Biochemist: The target is the zinc-dependent sulfurtransferase SufU from Deinococci.

Its sequence is: MGLLEELYREIILRHYKNPQNYGELPGARLRVKGENPSCGDQVELQIETDGQRITELRFLGQGCAISQASASLMTELVKGKSWEEALALERKFKAMVVDGAPPAPELGDLAALSGVHRLPARVKCATLAWNALEQAAREAAGG

The starting minibinder is: SSERERRRLIEELVRLFKRMFRAFVAGDKREFRRALREFRRVLKRYLPGASDEEIERIVFEAPEFFRKKFGRPDQ

Structural biologist: Every structure and outcome here is a computed prediction, with no binding measurements behind it.

Biochemist: In the first step, what verdict would you give the binder change R22K?

Structural biologist: Very unfavourable; predicted binding drops sharply. R22, on the binder's first helix, forms a salt bridge with target D109. With lysine, no reliable binding arrangement emerges. The charge is the same, so arginine's reach or its broad guanidinium group may be what matters. The starting design remains the template, the best so far, on which each change is made.

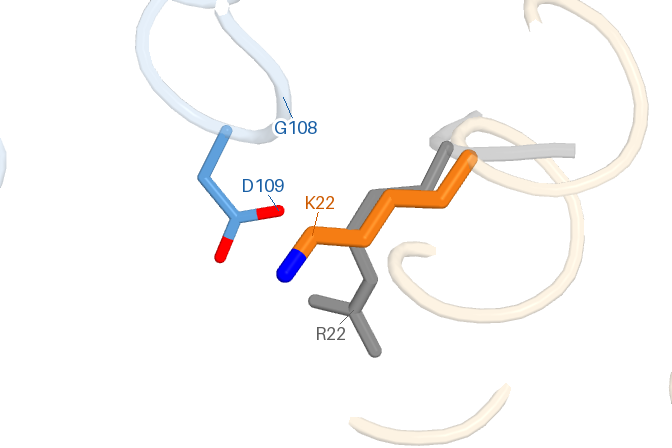
R22K overlaid on the earlier pose near target G108 and D109, with the old side chain gray, the new one orange and target residues blue. Dashes in these pictures mark polar contacts in a single prediction; the text follows the consensus of the predictions, so the two can differ.

Biochemist: Can P73Y be regarded as beneficial for engaging the target?

Structural biologist: No, it is predicted to be highly detrimental. P73 lies in a binder loop with no lasting target contact, and the tyrosine variant cannot be placed with confidence. The contacts don't explain this loss.

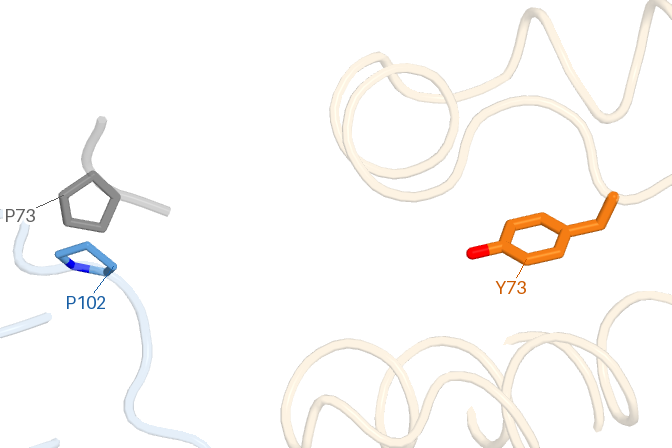
P73Y overlaid on the earlier pose, with target P102.

Biochemist: Tell me plainly whether V25I helps or harms binding.

Structural biologist: It helps, in the prediction. V25, on the binder's first helix, rests against target P103 and P105. Isoleucine keeps both contacts and also reaches target A111. Its extra carbon probably fills this nonpolar patch more fully while preserving valine's branched shape. V25I joins the template.

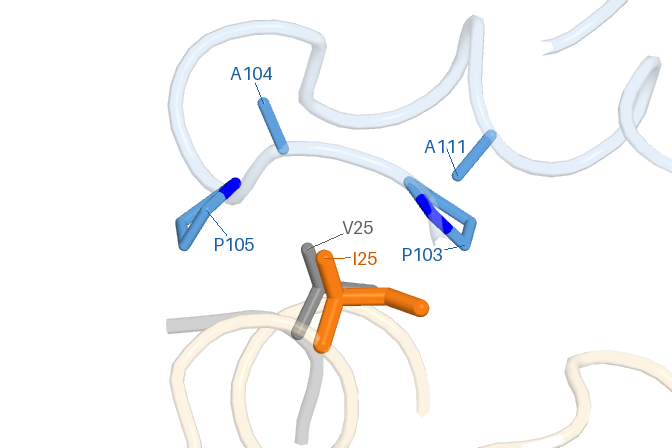
V25I with target P103, A104, P105 and A111.

Biochemist: Is binding gained or reduced with A26R?

Structural biologist: Greatly reduced, as modelled. A26, next along the same helix, only grazes target P105, and arginine leaves the complex uncertain. A long, charged side chain may be hard to accommodate beside that proline. The template keeps alanine.

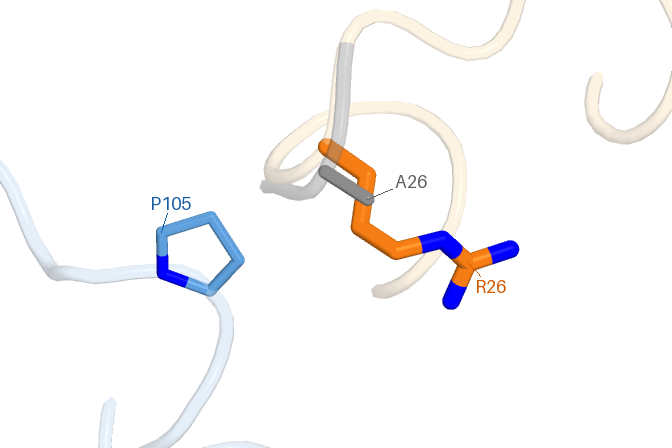
A26R overlaid on the earlier pose, with target P105.

Biochemist: What is your verdict on F65V?

Structural biologist: Unfavourable; expected binding goes far down. F65, on the binder's third helix, lies against target L4, E5 and Y8. The valine variant has no dependable placement. Valine is hydrophobic too, but presumably cannot reproduce the fit of a flat phenyl ring across that stretch of target helix.

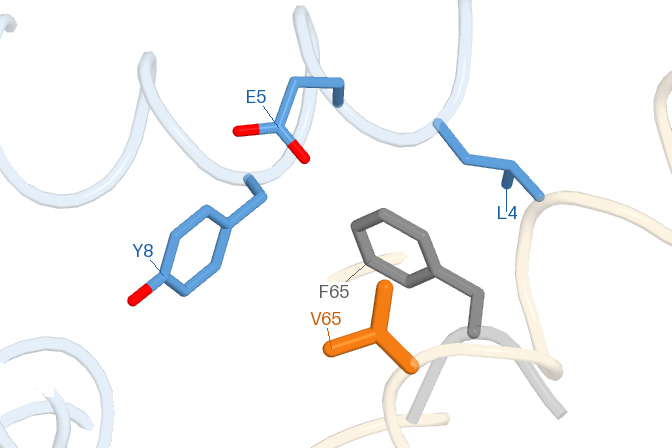
F65V overlaid on the earlier pose, with target L4, E5 and Y8.

Biochemist: Can K69Q be considered beneficial?

Structural biologist: No, the computed effect is severely detrimental. K69, also on the third helix, makes a salt bridge with target E5 and leans on target Y8. With glutamine, it is unclear how the binder would sit. A neutral amide cannot supply the charge pairing, which suggests the positive charge matters here.

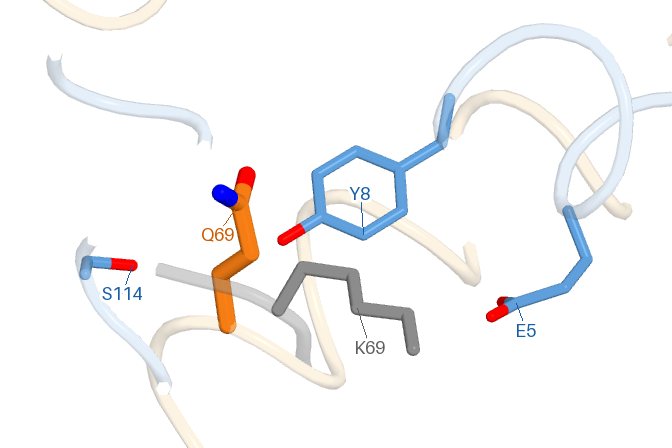
K69Q overlaid on the earlier pose, with target E5, Y8 and S114.

Biochemist: Plainly, does F65N help or harm?

Structural biologist: It harms predicted binding badly. The template's phenylalanine covers target L4, E5 and Y8, whereas asparagine yields no convincing complex. A small polar amide is probably a poor partner for the leucine and the tyrosine ring.

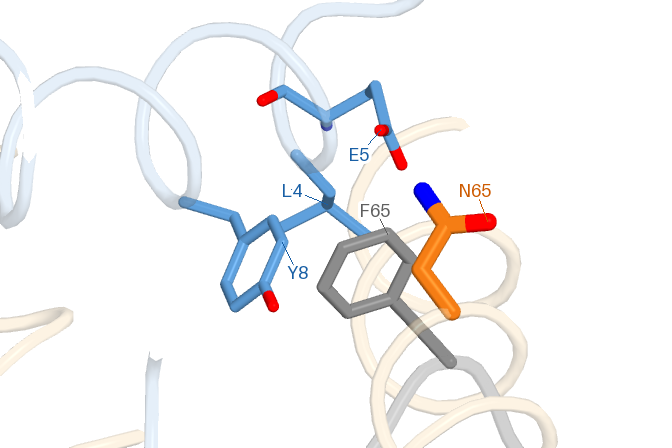
F65N overlaid on the earlier pose, with target L4, E5 and Y8.

Biochemist: And with F65Y, is binding gained or reduced?

Structural biologist: Reduced, again by a wide predicted margin. Tyrosine retains the ring that meets target L4, E5 and Y8, yet the binder's position becomes unreliable. The added hydroxyl may lack room or a hydrogen-bonding partner. Taken with valine and asparagine, this suggests the site needs both the shape and the nonpolar character of phenylalanine, which stays.

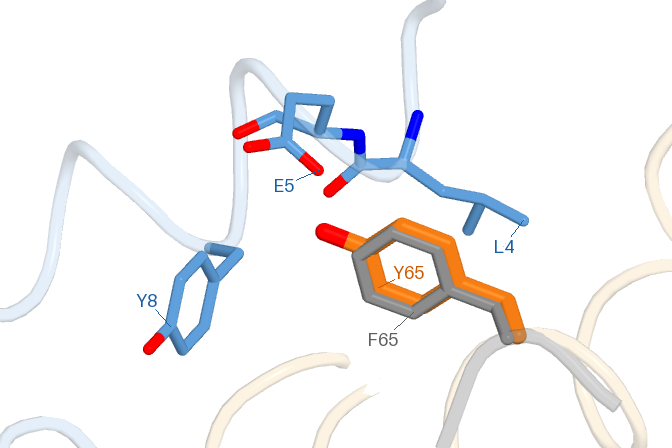
F65Y overlaid on the earlier pose, with target L4, E5 and Y8.

Biochemist: How would you judge R72F for binding the target?

Structural biologist: Strongly unfavourable; modelled binding falls. R72 is a binder loop residue without a consistent partner on the target, and phenylalanine gives no trustworthy arrangement. As with binder P73, the contacts offer no explanation.

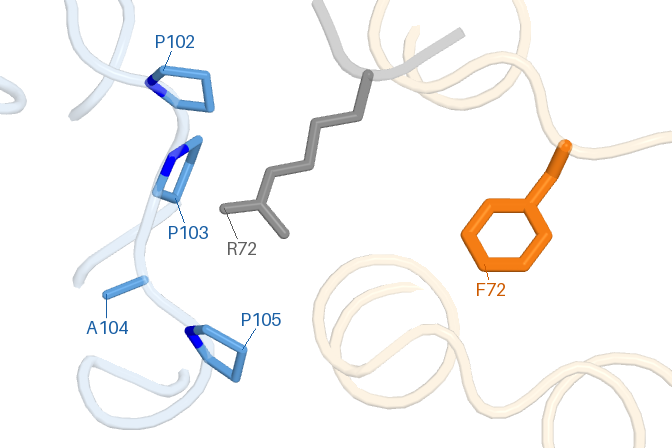
R72F overlaid on the earlier pose, with target P102, P103, A104 and P105.

Biochemist: Can R22K be regarded as beneficial on the template that now carries V25I?

Structural biologist: No, it is still predicted to be detrimental, though less severely. This time there is a complex to inspect: where arginine forms a salt bridge with target D109, lysine hardly reaches it. Binder K69 gains a backbone hydrogen bond to target S114, but binder F21 loses its contact with target A112, and binder I25 its contact with target A111. This supports the idea that arginine's geometry holds this end of the interface, and R22 stays.

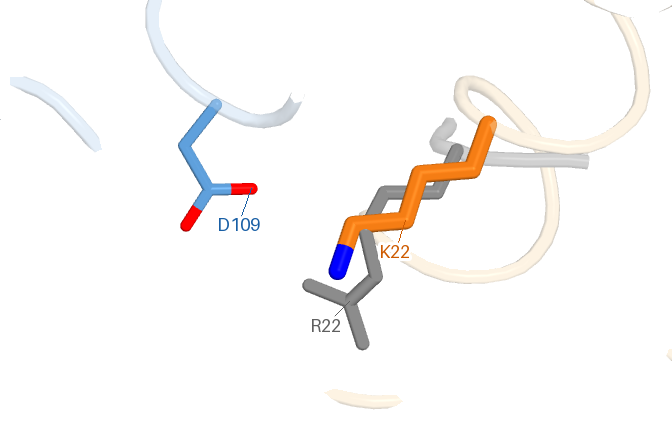
R22K with target D109.

Biochemist: Tell me whether E11V helps or harms.

Structural biologist: It harms expected binding. E11, on the binder's first helix, forms a salt bridge with target R14, which valine merely brushes. Losing that charge pair is the likely cost, since a short hydrocarbon offers little to arginine's polar tip.

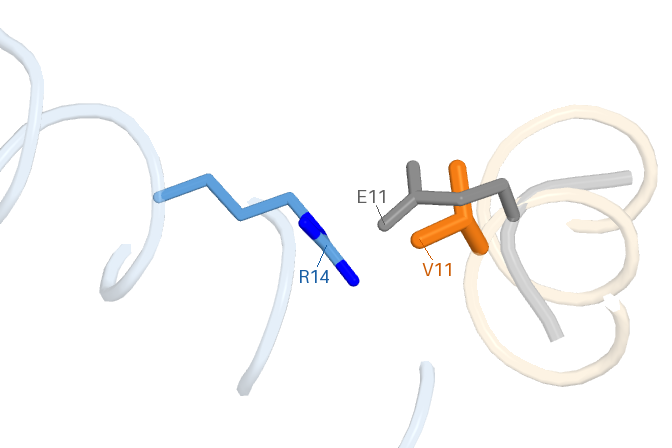
E11V with target R14.

Biochemist: Is binding gained or reduced with I10Y?

Structural biologist: Gained, according to the prediction. I10, on the first helix, makes only glancing contact with target L7. Tyrosine settles against target E6, L7 and E10 and hydrogen bonds to both glutamates. It seems well suited to this mixed surface, with a ring for the nonpolar parts and a hydroxyl for the carboxylates. The template now carries I10Y and V25I.

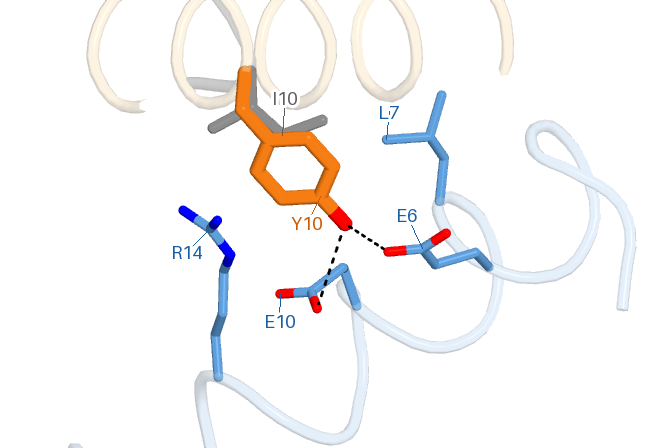
I10Y with target E6, L7, E10 and R14.

Biochemist: What verdict does L13F get?

Structural biologist: Very unfavourable; computed binding drops steeply. Binder L13, on the first helix, sits against target L7, and phenylalanine leaves no well-defined complex. The larger, rigid ring may crowd a space that leucine already fills.

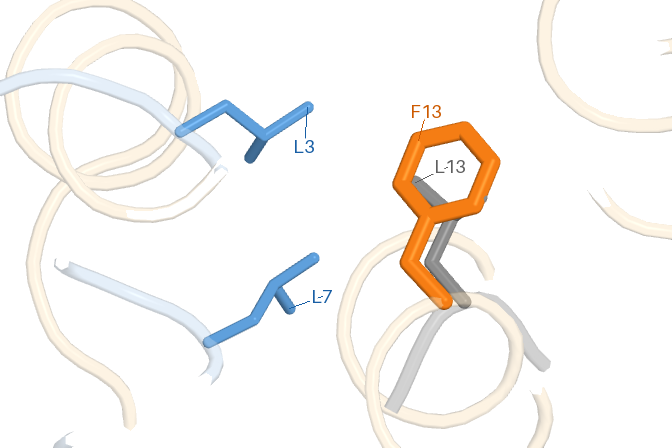
L13F overlaid on the earlier pose, with target L3 and L7.

Biochemist: Would you call K69T beneficial for engaging the target?

Structural biologist: No, it is highly detrimental in the prediction. Threonine keeps lysine's contact with target Y8 but loses the salt bridge to target E5. Since glutamine also fares badly, the charge pair looks like the main contribution of this position. The template keeps lysine.

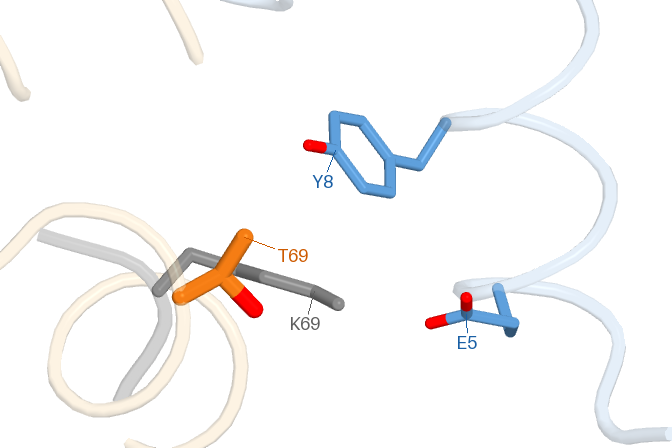
K69T with target E5 and Y8.

Biochemist: Put plainly, does F21M help or harm?

Structural biologist: It helps modelled binding. In the template, F21 on the first helix touches target Y8, I11, D109, A111 and A112, and methionine retains only I11 and D109. Meanwhile binder K18 gains packing against target D109, and binder I25 loses target A111. A flexible side chain might let the helix seat more comfortably, but the contacts alone don't account for the gain. F21M joins I10Y and V25I in the template.

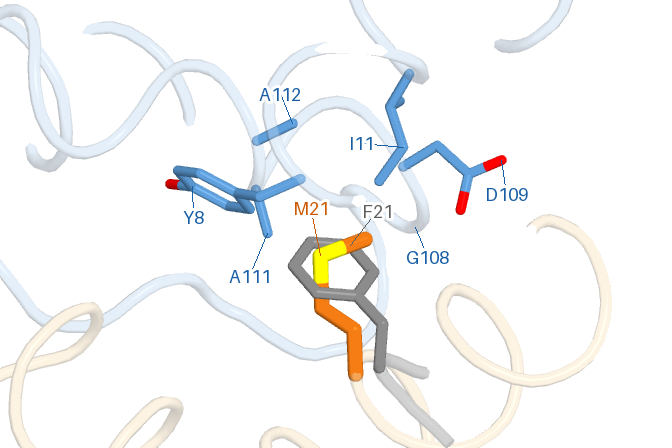
F21M with target Y8, I11, G108, D109, A111 and A112.

Biochemist: Is binding gained or reduced with K18R?

Structural biologist: Neither; it is predicted to be about unchanged. At this first-helix position, lysine and arginine both lie against target I11 and D109 and form a salt bridge with the aspartate. Binder I25 regains target A111, without evident benefit. Either positive side chain seems to serve here, unlike at binder position 22. The template keeps K18.

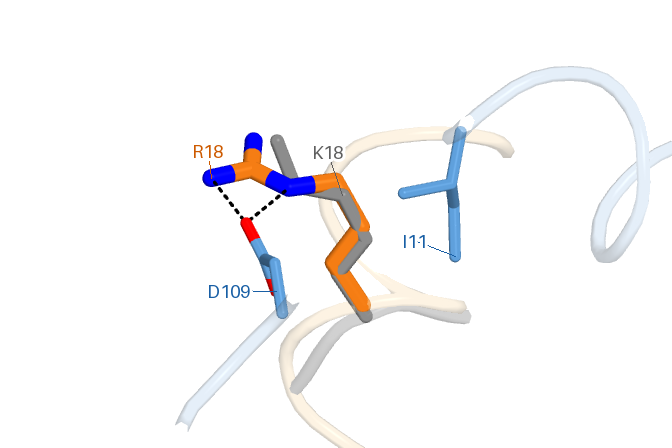
K18R with target I11 and D109.

Biochemist: What verdict would you give E11Q?

Structural biologist: Neutral; expected binding is essentially flat. Glutamine replaces the salt bridge to target R14 with a hydrogen bond. Set beside the valine step, this suggests that a polar group able to reach the arginine is enough, even without a charge. The template keeps E11.

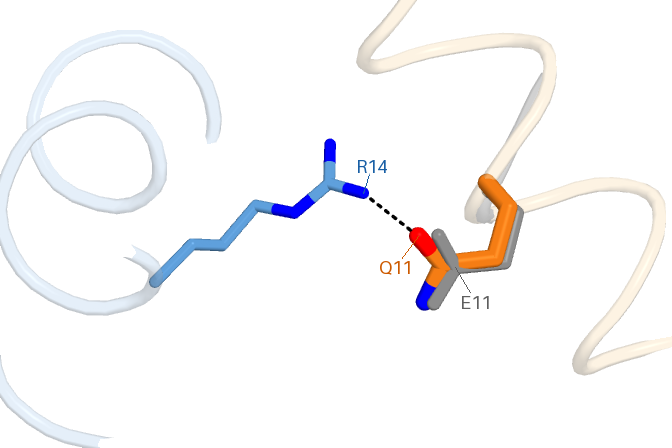
E11Q with target R14.

Biochemist: Can F17W be regarded as beneficial?

Structural biologist: No, it is predicted to be strongly detrimental. F17, on the binder's first helix, nestles among target L4, L7, Y8 and I11, in the middle of the hydrophobic face. With tryptophan the binder has no credible placement, probably because the double ring is too bulky for that site.

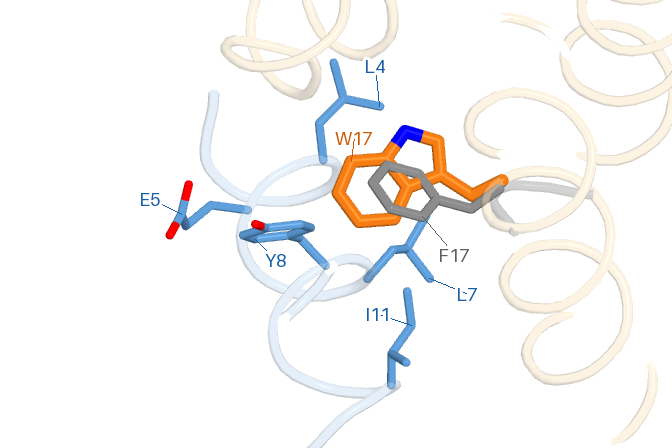
F17W overlaid on the earlier pose, with target L4, E5, L7, Y8 and I11.

Biochemist: Which design comes out best overall?

Structural biologist: The template carrying I10Y, F21M and V25I. Its interface is modelled with confidence, and its predicted binding is far better than the starting design's.

Its sequence is: SSERERRRLYEELVRLFKRMMRAFIAGDKREFRRALREFRRVLKRYLPGASDEEIERIVFEAPEFFRKKFGRPDQ

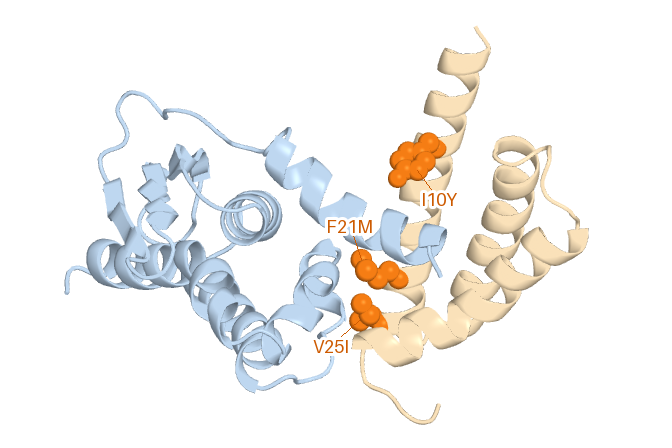
The whole final complex, with the target pale blue, the binder pale orange and the side chains changed by I10Y, F21M and V25I as orange spheres.

Biochemist: So what does this target want from a binder?

Structural biologist: The predictions favor closely fitted nonpolar side chains over target L4, L7, Y8 and I11, with phenylalanine at binder positions 17 and 65 and leucine at 13. Binder V14, F39, I58 and F70 also pack against the target, though no step tests them. Methionine is preferred to phenylalanine at binder position 21, and isoleucine to valine at 25, beside target P103 and P105.

Around that core, they favor specific polar partners: tyrosine at binder position 10 for target E6 and E10, glutamate or glutamine at 11 for target R14, and lysine at 69 for target E5. Target D109 is best met by arginine at binder position 22, together with lysine or arginine at 18.

On the binder, they disfavor larger rings at 13 and 17, valine at 11, lysine at 22, arginine at 26, neutral replacements at 69, and even an added hydroxyl at 65. Aromatic replacements for loop residues R72 and P73 also fare badly, so a position without steady target contacts is not necessarily free to change.